# Antibody Fv changes against a DUF1654 protein

The target is a DUF1654 domain-containing protein from Pseudomonas.

Target sequence: MLFPSLPPTDTYLALACRVQDAIRSPQAQRLHEVTISRRPCESRQDWQRLLYELGSTTDLRLVSLCDDRVRLCWYIDRS

Starting Fv, numbered sequentially along each chain: VH: EVQLVESGGGLVQPGGSLRLSCAASGFTFSSYDMSWVRQAPGKGPEWVANIDSDGSSTHYVDSVKGRFTISRDNAKNSLYLQMNSLRAEDTAVYYCARTLSDSLIFAYWGQGTLVTVSS VL: DIQMTQSPSSLSASVGDRVTVTCRASEFIYFFLNWYQQKPGKAPKVLIYAVNVLQSGVPSRFSGSGSGTDFTLTISSLQPEDFATYYCQQDDDTSATFGQGTKLEIK

This is the structural model for those sequences.
Amino acid sequence: MLFPSLPPTDTYLALACRVQDAIRSPQAQRLHEVTISRRPCESRQDWQRLLYELGSTTDLRLVSLCDDRVRLCWYIDRS
Amino acid sequence: EVQLVESGGGLVQPGGSLRLSCAASGFTFSSYDMSWVRQAPGKGPEWVANIDSDGSSTHYVDSVKGRFTISRDNAKNSLYLQMNSLRAEDTAVYYCARTLSDSLIFAYWGQGTLVTVSS
Amino acid sequence: DIQMTQSPSSLSASVGDRVTVTCRASEFIYFFLNWYQQKPGKAPKVLIYAVNVLQSGVPSRFSGSGSGTDFTLTISSLQPEDFATYYCQQDDDTSATFGQGTKLEIK
Repeated sequence: MLFPSLPPTDTYLALACRVQDAIRSPQAQRLHEVTISRRPCESRQDWQRLLYELGSTTDLRLVSLCDDRVRLCWYIDRS
Repeated sequence: EVQLVESGGGLVQPGGSLRLSCAASGFTFSSYDMSWVRQAPGKGPEWVANIDSDGSSTHYVDSVKGRFTISRDNAKNSLYLQMNSLRAEDTAVYYCARTLSDSLIFAYWGQGTLVTVSS
Repeated sequence: DIQMTQSPSSLSASVGDRVTVTCRASEFIYFFLNWYQQKPGKAPKVLIYAVNVLQSGVPSRFSGSGSGTDFTLTISSLQPEDFATYYCQQDDDTSATFGQGTKLEIK
């Protein structure tokens, strides 16, 4: 996967770790989905970078639910 | 549900002025940045101006700087665009838009109000 | 200022076709790229933001890809309601720029 040329920052890595924990949770793994939200302390640039990198994964689909809330699904069944 | 309703468009001669209004409902208006986006006939959209949630910061496209003023009244849930020194190239449908959070991603649009500048 | 150039400017396609629209930025814009659909007489409607995040209610046949300066919107199987004009748009903290549009017509 080709990443953007922005270097990772401490704030981005903290965000990525938090989201990774949510994806790895037993509930998310059983359901093959999780909803993530941007916290007020998390920058728009870090958030948008994270969404782009997640959405570049061939097995992952991202759907915006509302401002700063996105559902991640990694079982693709469209019926 | 988010609603944005523009008004104040009309026919005006070059050099004239108009004031557009946008009435907002269905969300906490004072919490969101707002924009005006215009679209000339047969052309793509053009972002015109943005104002932050408390009105302390404004930005404009270069072609309207010094002529247009964006403002808001959070007590009335209203957004405004004062347009002075109008030119033929300002002819467009003007949309009021609310962004996603603190971005210029225009997720909510009104139906627009037509401004025609001709002699 | 950043210029956004779309291609093609128009295309004709049949229901069921796979359709691709491209957008090129004059400068590197990383992943700050959004896609809109517009039907005659209506305001534009955001389909995708951050290159590949679908807005709620947008069918899964729409997808986005790309990075940097070159971006693509794909409709995997065209439906009758997809005939419209499509715009790409870059955003930054202080300004936004739209492409000229790609008109998708029924063949």

All structures and binding effects described here are computed, and none has been measured.

## Trial 1

VH T99A + VH S103G + VL Y30W is expected to hurt greatly. In the starting design, VH T99 grazes target D67, VH S103 rests against target R44, and VL Y30 against target L6. The variant cannot be placed reliably, so its contacts are unknown. Glycine may loosen CDR-H3, or tryptophan may crowd CDR-L1. The start remains the working design.

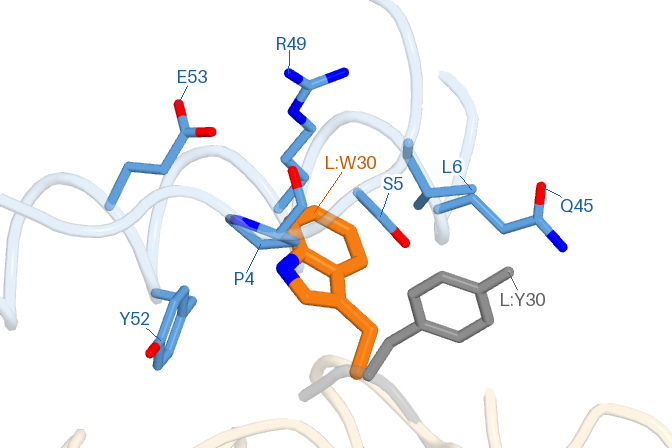
VL Y30W overlaid on the earlier pose near target L6, R49 and Y52, with the old side chain gray, the new one orange and target residues blue. The close-ups each come from a single predicted structure, whose polar contacts are dashed; only those that persist from model to model count as bonds in the text.

## Trial 2

With VL Y30I + VL Y49M + VL N52E, predicted affinity is lower, and the changes are dropped. VL Y30 loses the ring that lies on target L6. Methionine cannot reproduce the hydroxyl with which framework residue VL Y49 can hydrogen-bond to target S64. Glutamate brings charge where VL N52 bonds to the backbone of target Y52 and G55. Any of these could matter, but the new pose is too uncertain to say.

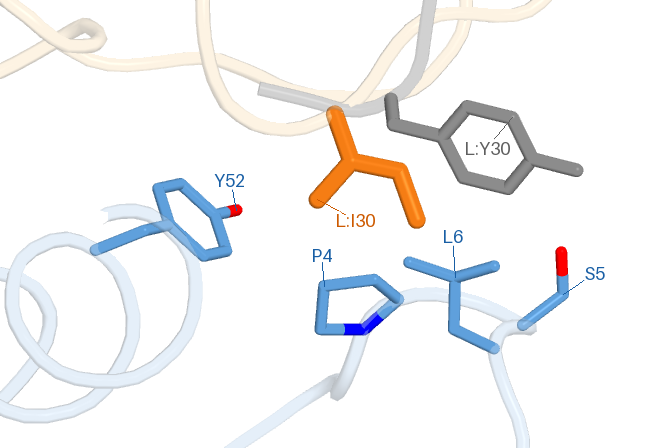
VL Y30I overlaid on the earlier pose, beside target P4, S5, L6 and Y52.

## Trial 3

VH D102F + VL F31D + VL F32K gives much lower predicted affinity and is discarded. No dependable pose emerges. Phenylalanine cannot keep the salt bridge from VH D102 to target R38. VL F31 lies across target P4, L6, Q48, R49 and Y52, with VL F32 against Q48, and replacing these rings with charges probably sacrifices well-buried surface.

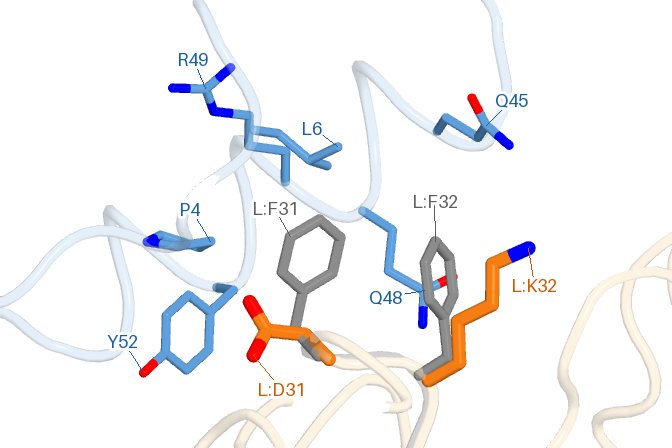
VL F31D + VL F32K overlaid on the earlier pose, near target L6, Q48, R49 and Y52.

## Trial 4

VH D54S + VH S57T + VL Q55L is expected to help, and becomes the working design. Neither CDR-H2 position holds a lasting target contact before or after. VL 55 only brushes target V63 and S64, whether it is glutamine or leucine. The contacts do not explain the gain.

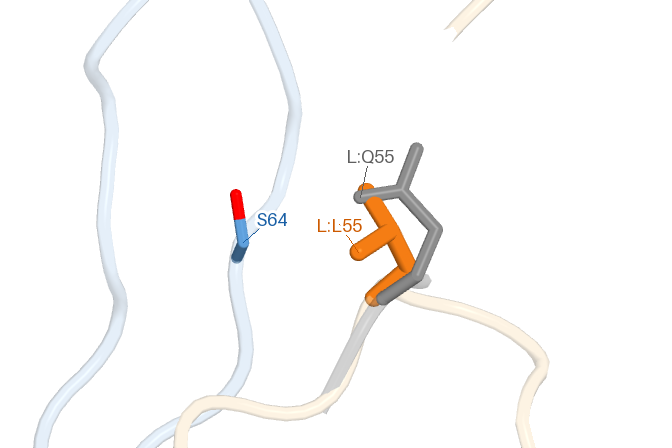
VL Q55L beside target S64.

## Trial 5

Predicted affinity falls sharply with VL F31V + VL D92N, and neither is kept. VL F31 spans target L6, Q48, R49 and Y52, whereas VL D92 hardly reaches target R44. The variant's placement is unresolved, but the likelier problem is that valine is too short to cover what the ring covers.

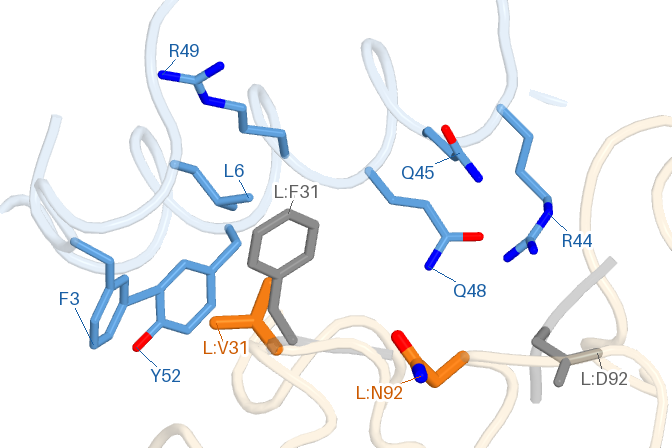
VL F31V + VL D92N overlaid on the earlier pose, with target L6, R44, Q48, R49 and Y52.

## Trial 6

VH L100M + VL N52L makes predicted affinity much higher, and both enter the working design. Flexible VH M100 settles against target D67, which leucine only skimmed. VL N52 lay against target G55 and hydrogen-bonded to S56. Leucine gives up that bond but packs against target Y52, G55 and S56, and neighboring VL V53 gains contact with target S64.

Target glycine leaves room on this helix, and a nonpolar side chain may fill it better than an amide that must shed water. The trial does not separate the two changes.

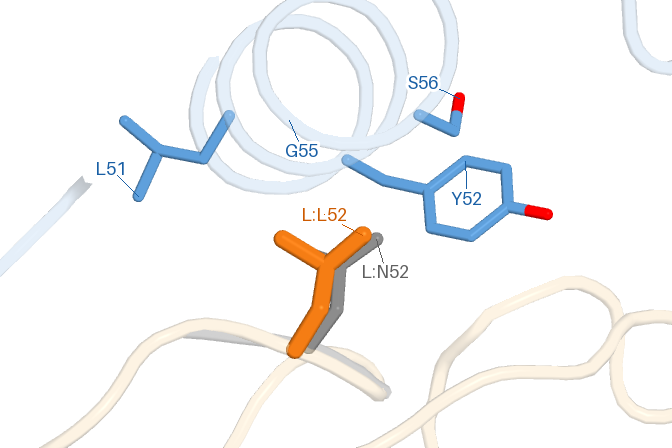
VL N52L against target L51, Y52, G55 and S56.

## Trial 7

VL Y30F + VL D91W is expected to hurt badly, so the working design stands. VL Y30 sits against target F3, S5 and L6, and VL D91 holds target R44 through a salt bridge and a backbone hydrogen bond. The first change removes only a hydroxyl, while the second adds considerable bulk to CDR-L3. Crowding is plausible, though there is no trustworthy pose to confirm it.

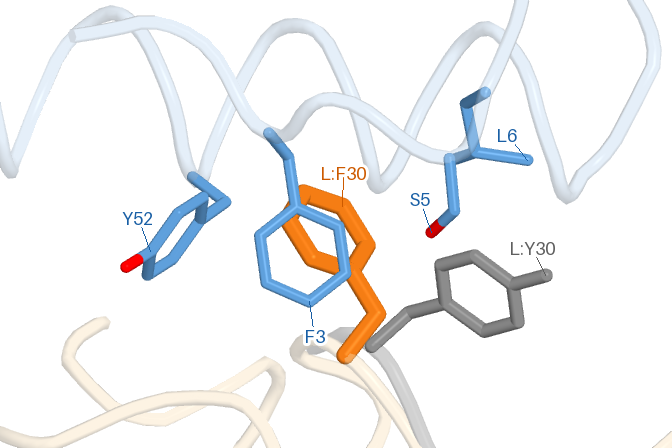
VL Y30F overlaid on the earlier pose, beside target F3, S5, L6 and Y52.

## Trial 8

For VH S101G + VL L54N, predicted affinity is far lower, and the pair is set aside. VH S101 hydrogen-bonds to target R38 and D68, but glycine merely grazes R44 and D67. VL N54 retains the backbone pairing with target S64. VH S103 gains hydrogen bonds to target R44 and Q48, while VL F32 loses R44 and VL A50 loses Q48. The missing hydroxyl at VH 101 offers the more direct explanation, although VL L54N may contribute.

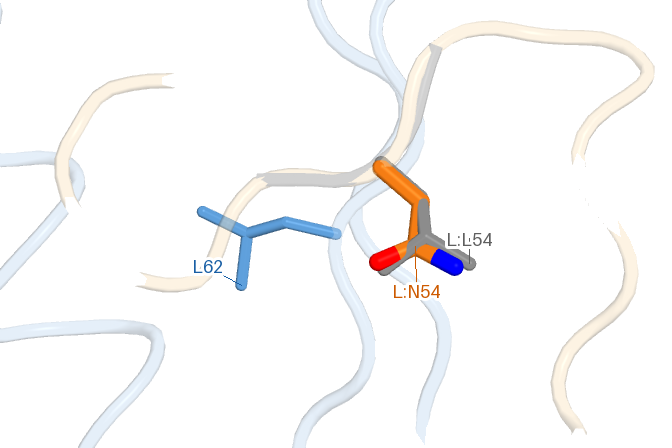
VL L54N beside target L62.

## Trial 9

VH R98Y + VL F31Y + VL D93H is expected to hurt and is not adopted. VH 98 loses its salt bridge to target D67. VL 93 loses its salt bridge to target R44 and its hydrogen bond to Q45. VL Y31 keeps target Q48, R49 and Y52 but leaves nonpolar F3 and L6, which may suit a hydroxyl poorly. VH S101 also releases target D68. Weaker charge pairing and reduced packing could both be responsible.

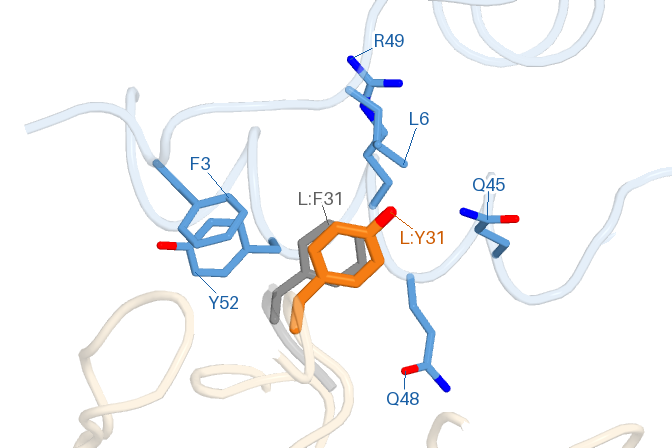
VL F31Y with target F3, L6, Q48, R49 and Y52.

## Trial 10

A large drop in predicted affinity follows VL F32L + VL V53T, and the working design is unchanged. The VL F32 ring lies along target R44, Q45 and Q48, and VL V53 nestles against target L51, L62 and S64. The new contacts cannot be established. Leucine lacks the ring's flat face, and threonine would put a hydroxyl beside the target's leucines, so either could be costly.

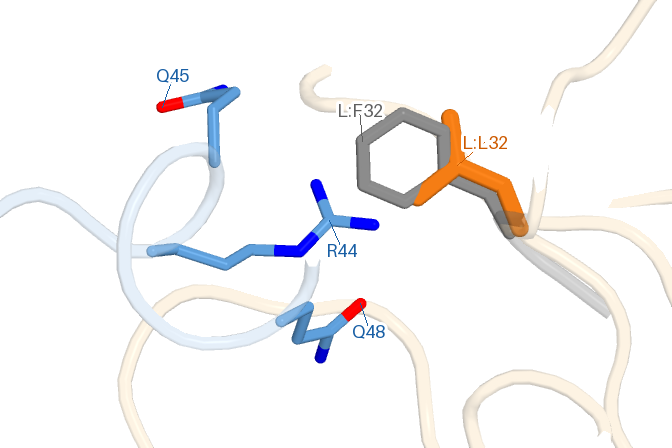
VL F32L overlaid on the earlier pose, beside target R44, Q45 and Q48.

## Trial 11

VH Y32F + VH S103N + VL Y49P is expected to hurt severely and goes no further. In the working design, VH Y32 contacts target D67 and VH S103 contacts R44, while VL Y49 packs against target L51 and S64 and hydrogen-bonds to S64. Proline removes that side chain and could distort the framework leading into CDR-L2. With the pose undetermined, this remains conjecture.

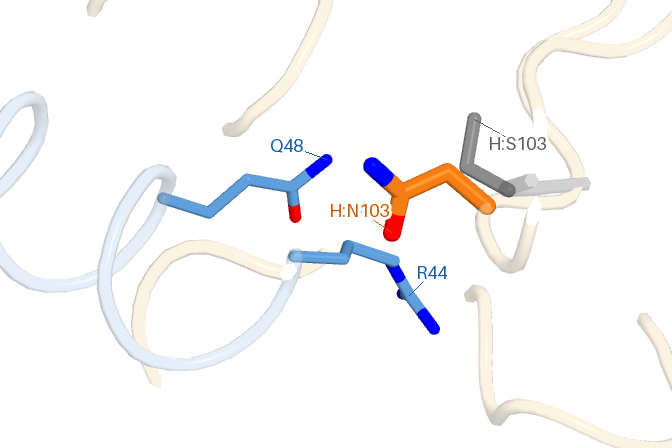
VH S103N overlaid on the earlier pose, near target R44 and Q48.

## Trial 12

Predicted affinity is higher with VL F28E + VL D91E + VL D92N, which is carried forward. VL 28 gives up its packing on target F3. VL 91 loses its salt bridge and backbone bond to target R44, and now just skims F3 and Q48. VL 92 moves from a faint contact with target R44 to one with F3.

Elsewhere, VH S101 trades its bond to target D68 for hydrogen bonds to R44 and D67, and VH D102 packs against R44. VL F32 comes away from target R44 and Q45. The gain may reflect CDR-H3 taking over R44, since the changed residues themselves touch little. VL D92N also appeared in trial 5, which makes VL F31V the stronger suspect there.

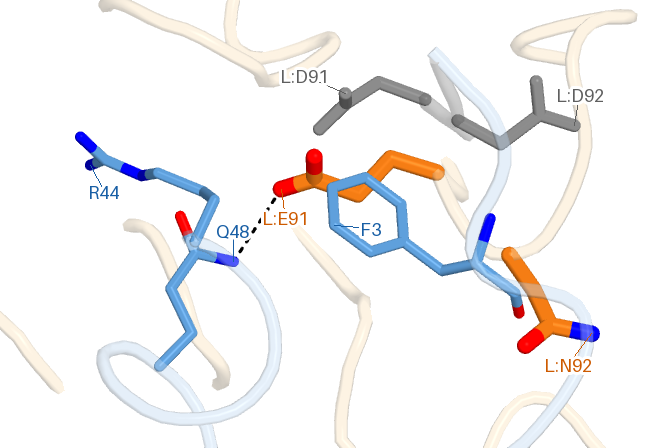
VL D91E + VL D92N near target F3, R44 and Q48.

## Trial 13

VH S103Y + VL V53I + VL L55R lowers predicted affinity markedly and is left behind. Where VH S103 met only target R44, tyrosine packs against R38, R44, W47, Q48 and D68 and hydrogen-bonds to R38, W47 and D68. VL I53 keeps valine's partners, and VL R55 stays marginal near target V63, S64 and C66.

However, VH S101 loses its backbone bond to target R44 and a hydrogen bond to D67, and VL Y49 loses target Q48. The large ring may make its contacts at its neighbors' expense.

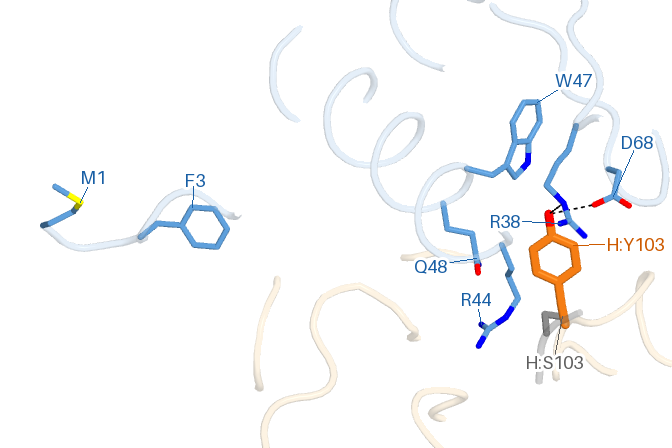
VH S103Y among target R38, R44, W47, Q48 and D68.

## Trial 14

VH M100L + VH S101T + VL F32Y leaves predicted affinity about the same, and the working design is retained. VH L100 keeps target D67 but not R44. VH T101 preserves serine's hydrogen bonds and adds packing on D67, consistent with a hydroxyl being useful here. VL Y32 remains only lightly in touch with target Q45 and Q48. The tolerated return to VH L100 hints that VL N52L mattered more in trial 6, though the accompanying changes could mask a cost.

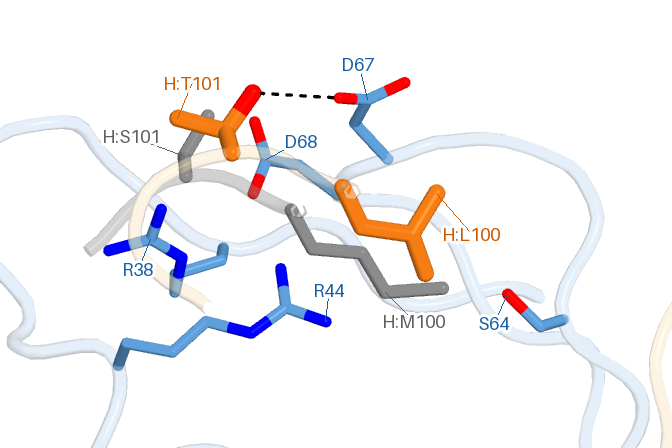
VH S101T + VH M100L near target R38, R44, D67 and D68.

## Trial 15

VH D102S + VL V51P + VL E91A is expected to hurt considerably and is rejected. No pose is convincing. Serine removes the VH D102 charge that pairs with target R38, and proline may bend CDR-L2 where VL V51 rests on target Y52. VL E91 has only glancing contacts with target F3 and Q48, making it a less obvious cause.

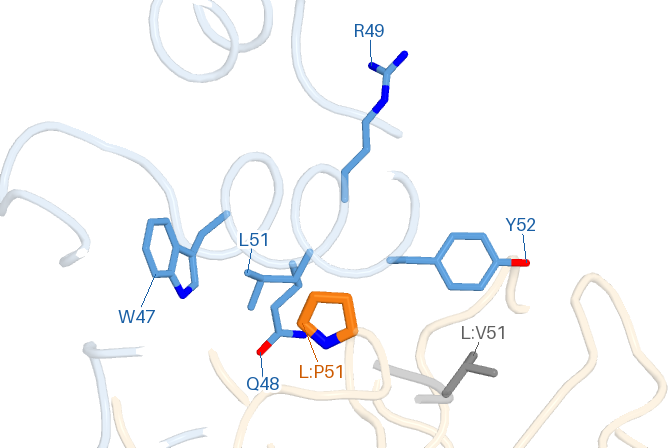
VL V51P overlaid on the earlier pose, near target Q48, L51 and Y52.

## Trial 16

With VH R98H + VH S103Y + VL F31L, predicted affinity is much lower, so the changes are not kept. The pose shifts. VH H98 loses the salt bridge to target D67. VH Y103 keeps target R44 and adds packing and a hydrogen bond with R38, but VH S101 again loses its bonds to R44 and D67. VL L31 keeps target Q48 and Y52 and makes a backbone bond to Q48, yet gives up L6 and R49. New packing by VL F32 on target R44, Q45 and Q48 apparently cannot compensate.

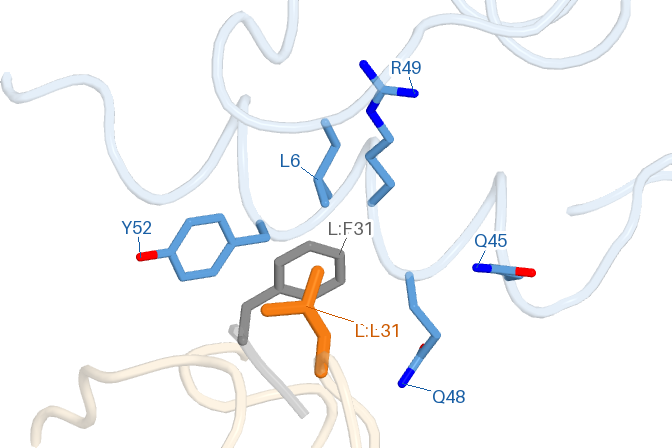
VL F31L with target L6, Q48, R49 and Y52.

## Final design

The best design comes from trial 12. It carries VH D54S + S57T + L100M and VL F28E + N52L + Q55L + D91E + D92N. Its predicted affinity is much higher than the start's, and its interface is modelled with confidence.

Final sequence: VH: EVQLVESGGGLVQPGGSLRLSCAASGFTFSSYDMSWVRQAPGKGPEWVANIDSSGSTTHYVDSVKGRFTISRDNAKNSLYLQMNSLRAEDTAVYYCARTMSDSLIFAYWGQGTLVTVSS VL: DIQMTQSPSSLSASVGDRVTVTCRASEEIYFFLNWYQQKPGKAPKVLIYAVLVLLSGVPSRFSGSGSGTDFTLTISSLQPEDFATYYCQQENDTSATFGQGTKLEIK

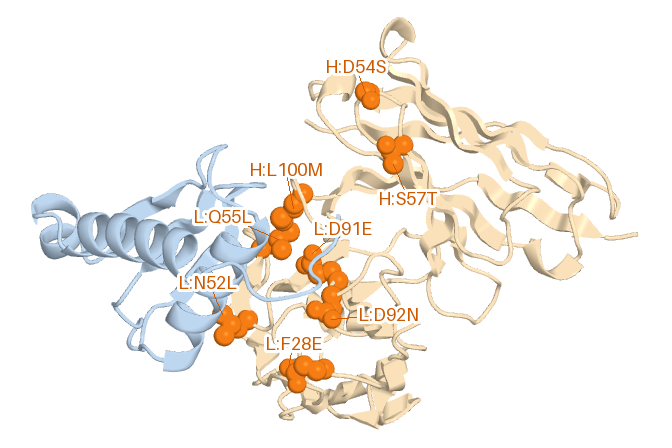
The final complex, with the target pale blue, the binder pale orange and side chains that differ from the start as orange spheres.

## What the predictions favor

Because every trial combines changes, these preferences are inferences.

Around target R38, R44 and D67, the predictions favor complementary charges and small polar residues in CDR-H3: arginine at VH 98 for D67, aspartate at VH 102 for R38, serine or threonine at VH 101, and serine at VH 103.

On the target helix from Q48 to S56, they favor nonpolar packing: phenylalanine at VL 31, valine at VL 51 and leucine at VL 52, with an aromatic ring retained at VL 32. Along the target strand at L62 and S64, they favor tyrosine at VL 49, valine at VL 53, and intact backbone pairing through VL L54 and VL S56.

They disfavor sets of changes that replace VL F31 or VL Y30, remove the CDR-H3 salt bridges, put glycine at VH 101 or 103, or put proline at VL 49 or 51. Bulky rings at VH 103 or VL 91 also accompany large predicted losses, even when, as at VH 103, the ring makes new contacts of its own.